We begin on the surface of the target, a DUF72 domain-containing protein from Gammaproteobacteria, where aromatic rings sit among positively charged side chains. The binder laid over it is a helical minibinder of 92 residues. Every structure and outcome here was computed, not measured, so a laboratory test could tell a different story.

Target sequence: MPFRGFYIGTSGWSFKGWIGDFYPDKIIAREMLGHYANFFETVELNTSFYGTPRKKTIESWYEATPDNFIFSCKASRYITHLKRLKNTKESLTYLLKALEPFGKKLGPILFQLPPRWPVDIERLQNFVKLLPQDHYYTFEFRDKSWLCQSVYDVLHRHKIALCFYDYKGYQSPELITSNFIYIRLHGPESQPYQGHYNRELLSDYADKFIHWQEEAKPVFCYFDNDEKVCAPHDAMVLIQELSVRV

Starting binder sequence: DEDDLAERLGLDDDDLEEIRDFLDFLNNFDEDEKSFEFLYNILKDQFIQFFSEEAVEKFLKEFFGSMSFEDLAKFFKNISEEEFLKFMVKIQ

Computed backbone of the complex, before any changes:
């Protein structure tokens, strides 16, 4: 496991709404990642869900970030939402090849499955067999029927992380299925993408993360509560809470 | 308002989350990296989750047929959630 400790960041970085707060007033889009990387050692690339970035673009991101920076990547919606994991060998091969320019900066690959798609264990089993062993993978399930023992057994057997998430007041199960932890925080309130995680909540998360690190399980955590610049500020508070514990 | 539009479209909270994520992408994509075909296909793929493919294709061909990629990119990069839901109502 080349990853150690905590990788705390946001889902995405290129938000115009962060200008004048997290970003300086006159920042331009191509400068945002360099500024972001002064505060965070990781980001979840979410635009790859809608389209694979070109090699030149990935090379630009690689050069704009420090050597220890990590890009976690959300898998293409074509694989998860349109194909629903069926007949995906070619699309998966294309995705993994397209991510190669990230090199050592490539973090976990997130497969977010759609809501209102009930569990299909055979399809999951067939899909995970296609996954090369040299990458880190996590699944986020948005239909609760997938949150069952047979799915956890498949994930555990293949060293794939169950993604932990909160969403509209719901907290997903925190069941460890791999040698790393992957967490997505969508906002503490009943409406997603809103509101700050108060320091008490972030302190509780920090306690859990320290416990997992003591068991040699690195933690990836991405804030997706981007409205009113909550995500980067909450991420910084969590980093501060972790720093006083280590 | 957005709640009224969501009700008219039959959208639940999970649908609205997906639409908001998609809109964040549309507001922030790198138009220099993308093409007319890319934008058309990603919109089609998004909308066929909610509407018949026939209705989606008819609407998108008509909407895209009179606009340059630059105009389309500007339109979607500046569109609000409420305006986007109104846009979707027109497909219905």
């Amino acid at each position: 496991m080349p990853f150690r400790g905590f990788y705390i960041g946001t889902s995405g970085w290129s938000f115009k709404g962060w200008i004048g707060d997290f970003y300086p007033d006159k920042i331009i889009a191509r400068e945002m990642l360099g500024h972001y990387a002064n505060f965070f050692e990781t980001v979840e690339l979410n635009t790859s869900f809608y389209g694979t970035p070109r090699k030149k673009t990935i090379e630009s991101w690689y050069e704009a970030t420090p050597d220890n920076f990590i890009f976690s990547c959300k898998a293409s919606r074509y694989i998860t939402h349109l194909k629903r994991l069926k007949n995906t060998k070619e699309s998966l091969t294309y995705l993994l090849k397209a991510l190669e320019p990230f090199g050592k900066k490539l973090g976990p690959i997130l497969f977010q499955l759609p809501p209102r798609w009930p569990v299909d264990i055979e399809r999951l089993q067939n899909f995970v067999k296609l996954l090369p062993q040299d990458h880190y993978y996590t699944f986020e399930f948005r239909d609760k029927s997938w949150l069952c023992q047979s799915v956890y057994d498949v994930l555990h057997r293949h060293k794939i992380a169950l993604c932990f998430y909160d969403y509209k007041g719901y907290q997903s199960p925190e069941l460890i299925t791999s040698n790393f932890i992957y967490i997505r925080l969508h906002g503490p309130e009943s409406q997603p993408y809103q509101g700050h995680y108060n320091r008490e909540l972030l302190s509780d998360y920090a306690d859990k993360f320290i416990h997992w690190q003591e068991e040699a399980k690195p933690v990836f955590c991405y804030f997706d509560n981007d409205e009113k610049v909550c995500a980067p500020h909450d991420a910084m508070v969590l980093i501060q809470e972790l720093s006083v514990r280590v | 308002d957005e709640d009224d539009l969501a009700e008219r479209l039959g959208l639940d909270d999970d649908d609205l989350e997906e639409i908001r994520d998609f809109l964040d992408f549309l507001n922030n994509f790198d138009e220099d990296e993308k093409s007319f075909e890319f934008l058309y296909n990603i919109l089609k793929d998004q909308f066929i989750q909610f509407f018949s493919e026939e209705a989606v294709e008819k609407f998108l061909k008509e909407f895209f047929g009179s606009m340059s990629f630059e105009d389309l990119a500007k339109f979607f990069k500046n569109i609000s959630e409420e305006e986007f839901l109104k846009f979707m109502v027109k497909i219905q």

On the target, the covered surface includes the rings of Y50, Y78, W61, Y167 and Y193, the positive charges of K16, R54, R77, R116 and K168, and a small acidic corner at D224 and D226. At each step, ask which of these the changed residue would meet.

## Step 1: E17D, D21E, F29Q, Q49S

The starting design was the current lead, but the model could not place it reliably on the target, so its old contacts are unknown. Two substitutions, E17D and D21E, fell in the binder's second helix, F29Q in the loop after it, and Q49S in the third helix.

Together they were predicted to boost binding, and all four were carried forward. D17 now hydrogen-bonded to the target's Y167 and paired with K168, E21 hydrogen-bonded to and packed against Y193, and S49 hydrogen-bonded to R77. Q29 made only slight contact with K16 and T47. An acid facing K168 is a sensible charge match, though the step cannot say which substitution mattered.

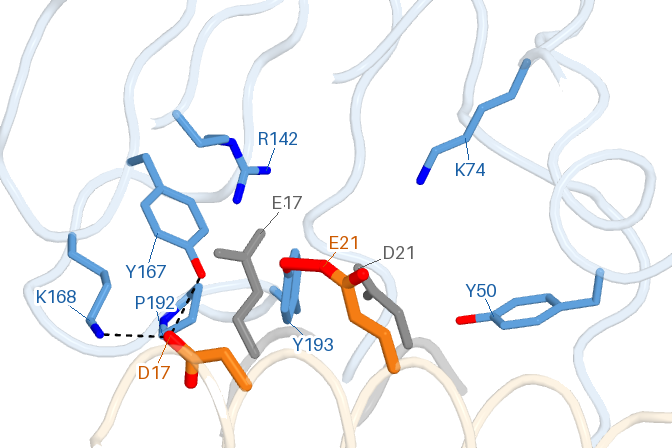
E17D and D21E, with the old side chains in gray, the new ones in orange and target residues including Y167, K168 and Y193 in blue. Each close-up shows one of several predicted models, with close polar atoms joined by dashes; the text follows the consensus of the predictions, so the two can differ.

## Step 2: D12W, F25M

In the current lead, D12, in a loop, formed a salt bridge with the target's R116. F25, in helix 2, packed against T47 and Y50. The substitutions put tryptophan at 12 and methionine at 25.

Predicted binding was sharply reduced, and the lead stayed as it was. The model gave no dependable placement, so there are no new contacts to read. Losing the negative charge that faced R116 probably hurt, but F25M changed too, and the two cannot be separated.

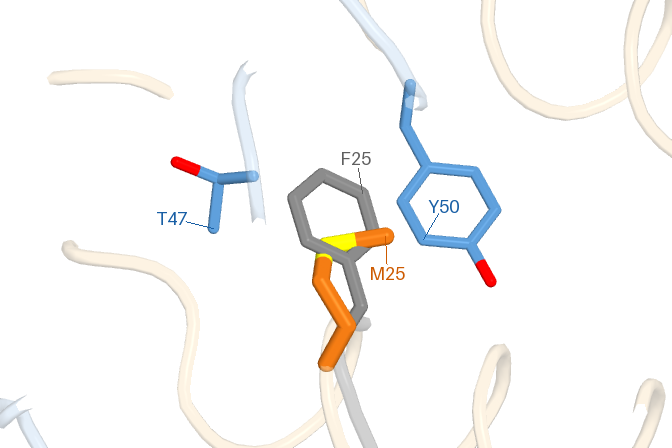
F25M beside the target's T47 and Y50.

## Step 3: D13S, D17I, E21D, E33D

Three of these substitutions lay in helix 2. D13 had only grazed the target's K168, D17 held Y167 and K168, and E21 held Y193. The fourth, E33D, was in the loop, where E33 paired with R54.

Predicted binding was reduced, and none of the four was kept. The variant's position on the target was too uncertain to show replacement contacts. Isoleucine cannot pair with K168 as D17 did, which may be part of the cause.

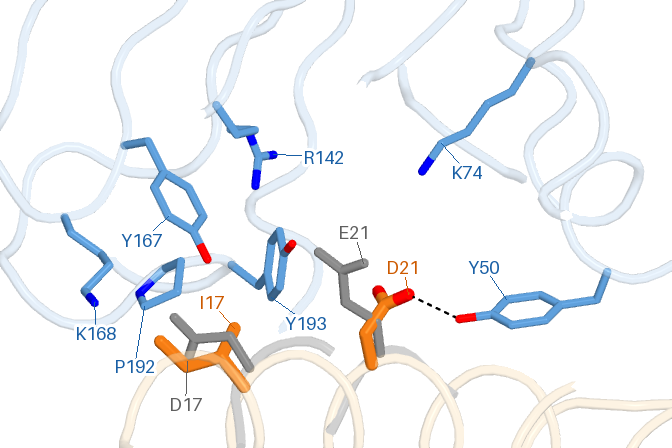
D17I and E21D near target residues Y167, K168 and Y193.

## Step 4: D15E, E21K, F22W, I48T

D15 paired with the target's R116, E21 met Y193, and F22 packed against Y50 while its backbone hydrogen-bonded to the same residue. All three sat in helix 2. In helix 3, I48 packed against L82.

This set was predicted to diminish binding by a wide margin, and the lead was retained. Again the model did not settle on a pose. Threonine is smaller and more polar than isoleucine, so it may have suited greasy L82 less well, but that is one suspect among four.

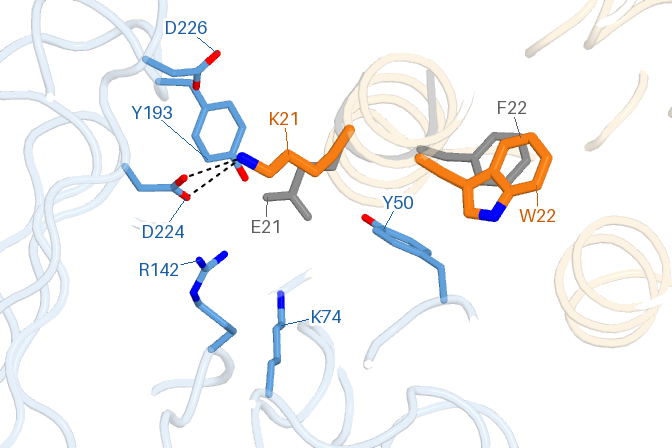
E21K and F22W with target residues including Y50, Y193, D224 and D226.

## Step 5: F38D, Q46F

Both substitutions were in helix 3. F38 had no lasting contact with the target, and Q46 only brushed Y50 and R77.

Predicted binding was greatly improved, and both were carried forward. D38 formed a salt bridge with the target's R54, and F46 packed against R77. Elsewhere, the binder's K77 came near the target's K16, an unfavorable pairing of like charges. The likely gain was an acid facing an arginine, plus a broad ring where there had been a weak polar touch. The pair came together, so the credit stays shared.

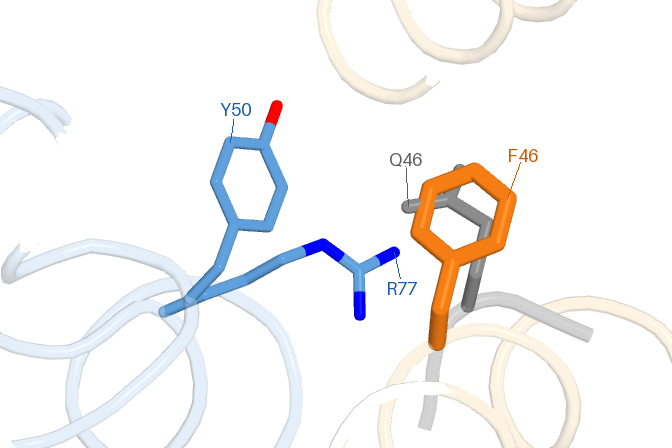
Q46F beside the target's Y50 and R77.

## Step 6: F25V, N28D, S49D, K77L

In helix 2, F25 packed against the target's T47 and Y50, while N28 packed against F15 and its side chain hydrogen-bonded to the backbone of K16. S49, in helix 3, hydrogen-bonded to R77. K77, in helix 5, sat near K16 with the same charge, a clash that K77L would remove.

The combination was predicted to diminish binding severely, and the lead did not change. No trustworthy pose emerged. Valine is smaller than phenylalanine and has no ring, so it probably filled the space by T47 and Y50 poorly. Whatever K77L offered did not rescue the set.

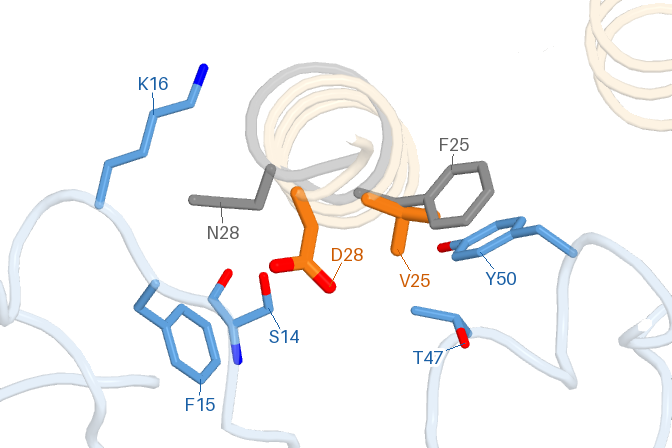
F25V and N28D near target residues F15, K16, T47 and Y50, with the variant laid onto the earlier design's pose.

## Step 7: L23V, E31H, D32L, D45L

L23 in helix 2, and E31 and D32 in the loop, had no steady contact with the target. D45, in helix 3, hydrogen-bonded to R77 through its backbone.

Predicted binding was improved, and all four substitutions entered the lead. L45 kept that backbone bond and also packed against the target's Y78, a reasonable match of greasy side chain and aromatic ring. V23, H31 and L32 still had no steady contact of their own. Nearby, F46 now packed against Y50 as well, and K77 made a backbone hydrogen bond to K16 in place of the charge clash.

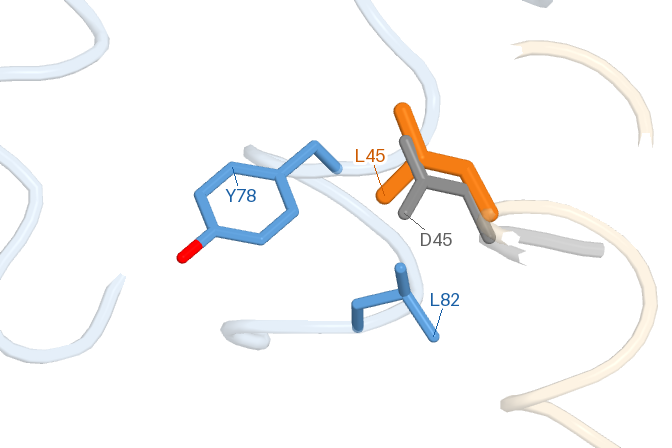
D45L beside the target's Y78 and L82.

## Step 8: Q29F, D38F, F46Q, S66G

Q29, in the loop, lightly touched the target's T47. In helix 3, D38 paired with R54 and F46 packed against Y50 and R77. S66, in helix 4, touched nothing on the target.

Predicted binding was markedly reduced, and the lead held. F38 packed against G51 but could not replace the salt bridge, and Q46 made only faint contact with Y50 and R77. F29 and G66 had no steady contact. Losing the charge match at R54 is a likely contributor. Two of these substitutions undid step 5, and the drop fits that earlier gain, though the other two blur the test.

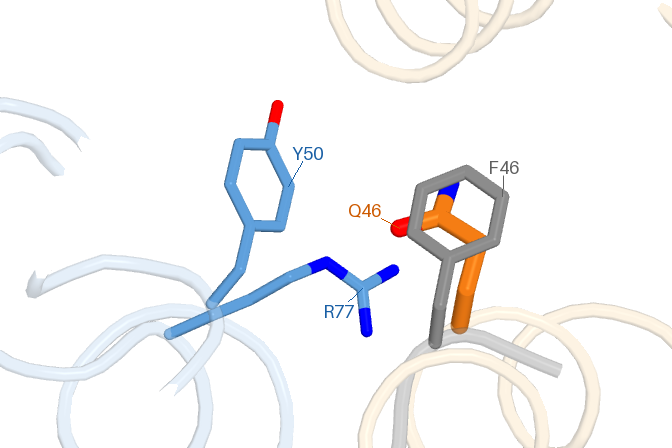
F46Q beside the target's Y50 and R77.

## Step 9: F22M, N27K, I42W, F50D

F22 in helix 2 and I42 in helix 3 both packed against the target's Y50. N27, in helix 2, hydrogen-bonded to K16 through its backbone, and F50, in helix 3, lightly touched R77.

The set was predicted to diminish binding strongly, and nothing was adopted. The variant had no well-defined pose. N27K would bring a positive charge toward the target's K16, a plausible source of repulsion, but the other three may have contributed as much.

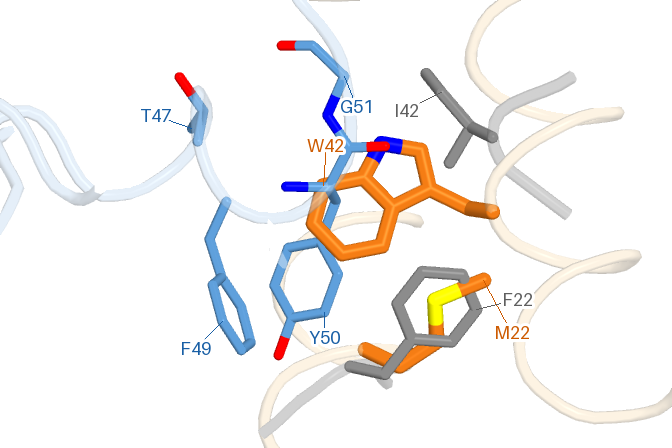
F22M and I42W near target residues T47 and Y50, with the variant laid onto the earlier design's pose.

## Step 10: E18D

This single substitution was in helix 2, where E18 formed a salt bridge with the target's R77. Aspartate has the same charge on a shorter side chain.

Predicted binding was reduced, so E18 stayed. D18 still paired with R77, but contacts elsewhere disappeared: I42 with Y50, and the backbone bonds from L45 to R77 and from K77 to K16. The shorter reach may have disturbed how the helices settled.

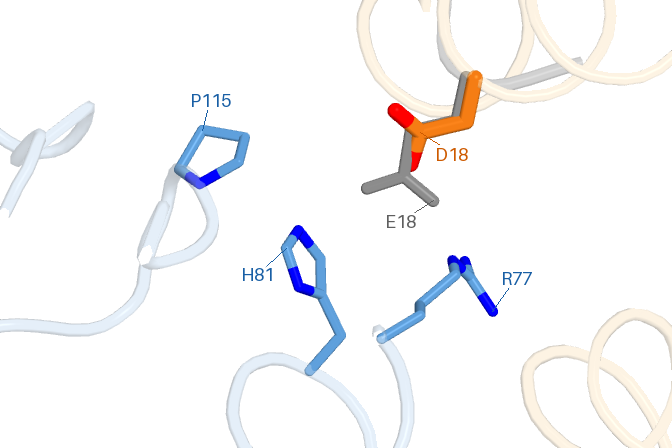
E18D near the target's R77, H81 and P115.

## Step 11: E33I

Another single substitution, this time in the loop. In the current lead, E33 paired with the target's R30.

Predicted binding was improved, and I33 was carried forward. Yet I33 had no steady contact with the target, so its own contacts do not explain the gain. Around it, the binder's D30 packed against A29 and H31 hydrogen-bonded to and packed against T47, while I42 lost its contact with Y50.

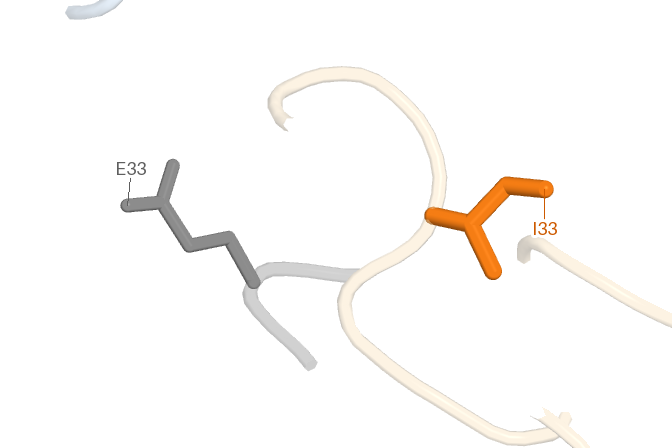
E33I, with the old binder laid onto the new pose and no target residue close enough to draw.

## Step 12: D17F, E21F

Both substitutions were in helix 2. D17 hydrogen-bonded to the target's Y167 and paired with K168, and E21 hydrogen-bonded to and packed against Y193.

Predicted binding was much reduced, and both acids stayed. F17 packed against P192 and Y193, while F21 made only slight contact with Y50 and D224. The new ring contacts apparently did not repay the lost charge pairing with K168.

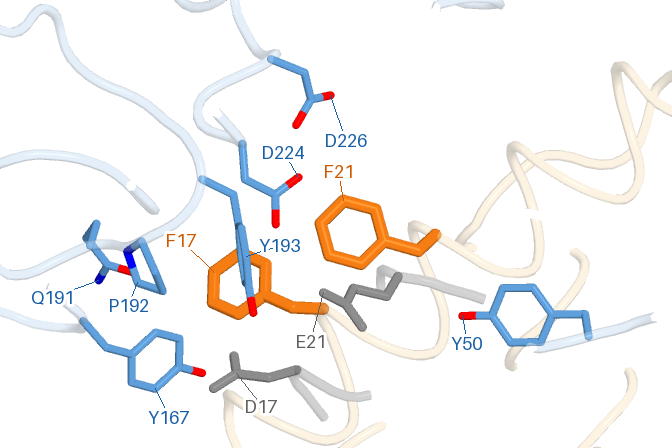
D17F and E21F near target residues including Y167, P192, Y193 and D224.

## Step 13: F22Y, D24N

In helix 2, F22 packed against the target's Y50, and D24 sat near D226, acid against acid.

The pair was predicted to boost binding, and both were carried forward. Y22 packed against Y50 as F22 had, while N24 hydrogen-bonded to D226. Removing a repulsion between like charges is the likelier reason, though F22Y came along with it.

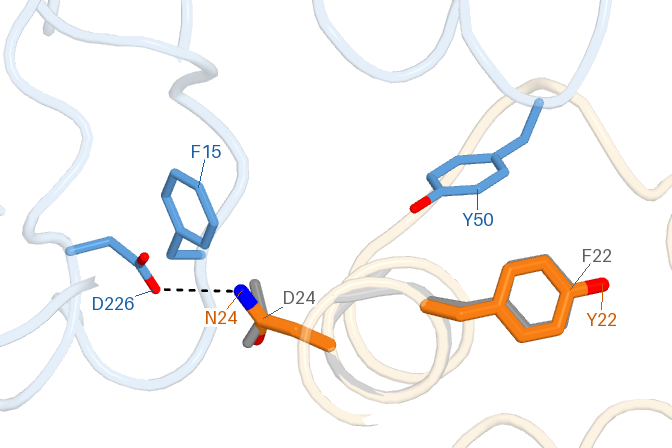
F22Y and D24N beside the target's Y50 and D226.

## Step 14: D17E, E21S, N28D, I48Q

D17 held the target's Y167 and K168. E21 held Y193, despite sitting near like-charged D224. N28 packed against F15 and bonded to the backbone of K16, and I48 packed against L82.

Predicted binding was heavily reduced, and the lead was unchanged. E17 contacted Y167, P192 and Y193 but lost its pairing with K168, S21 hydrogen-bonded to Y50 instead of Y193, D28 packed against S14 and K16, and Q48 barely met L82. Polar glutamine was probably a poorer partner for L82, but no single substitution can be blamed.

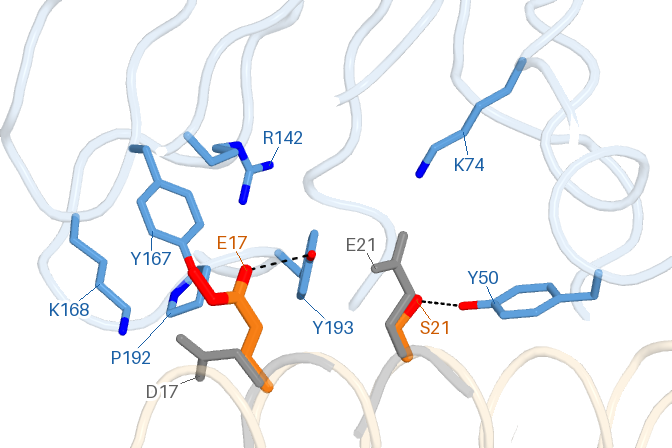
D17E and E21S near target residues including Y50, Y167, K168 and Y193.

## Step 15: Y22F, K34R

Y22, in helix 2, packed against the target's Y50, and K34, in the loop, packed against R54.

Predicted binding was essentially unchanged, and the lead was kept. F22 packed against Y50 just as Y22 had. R34 gained a hydrogen bond to T57 but sat near R54 with the same charge, two effects that may have offset each other.

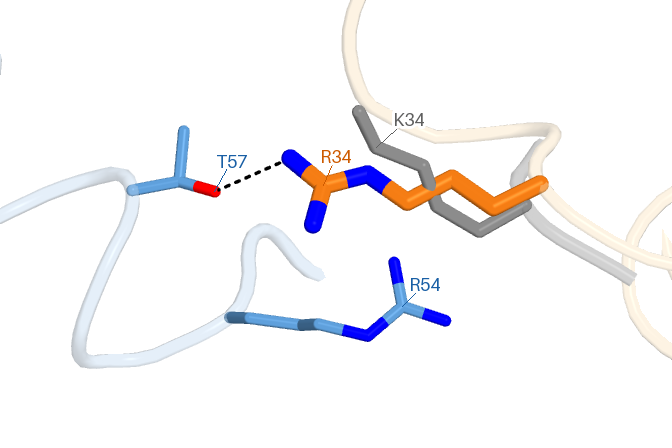
K34R beside the target's R54 and T57.

## What this target wants

The best design overall was the one from step 13, with predicted binding far stronger than the starting design's and a confidently modelled interface.

Final design: DEDDLAERLGLDDDDLDEIREYVNFLNNQDHLIKSFEDLYNILKLFFISFFSEEAVEKFLKEFFGSMSFEDLAKFFKNISEEEFLKFMVKIQ

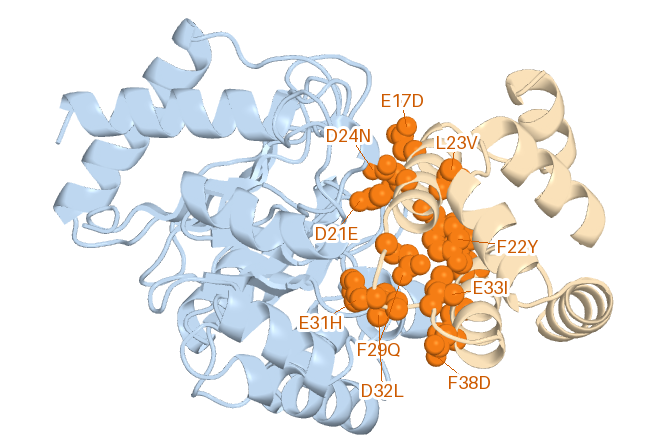
The whole final complex, with the target in pale blue, the binder in pale orange and the side chains that differ from the start as orange spheres.

The predictions favor acids on the binder where the target is positive: D12, D14 and D15 toward R116, D17 toward K168, E18 toward R77 and D38 toward R54. Length seems to matter as well as charge. E18 outdid aspartate in a clean test, while D17 and E21 did better than every alternative tried, always in company with other changes. An acid is not welcome everywhere, though: I33 was favored over E33 for reasons the contacts do not reveal, and N24 looks better suited than aspartate to the acidic corner at D226.

Around Y50, the predictions favor an aromatic residue at 22, with phenylalanine and tyrosine about equal, and phenylalanine at 25 and 46. Greasy L45 and I48 suit Y78 and L82, and N28 appears worth keeping beside F15 and K16. What to avoid is swapping the acids of helix 2 for greasy side chains, shrinking F25, making position 48 polar, or placing like charges face to face. Most of these lessons come from grouped substitutions, so single changes would be the next thing to test.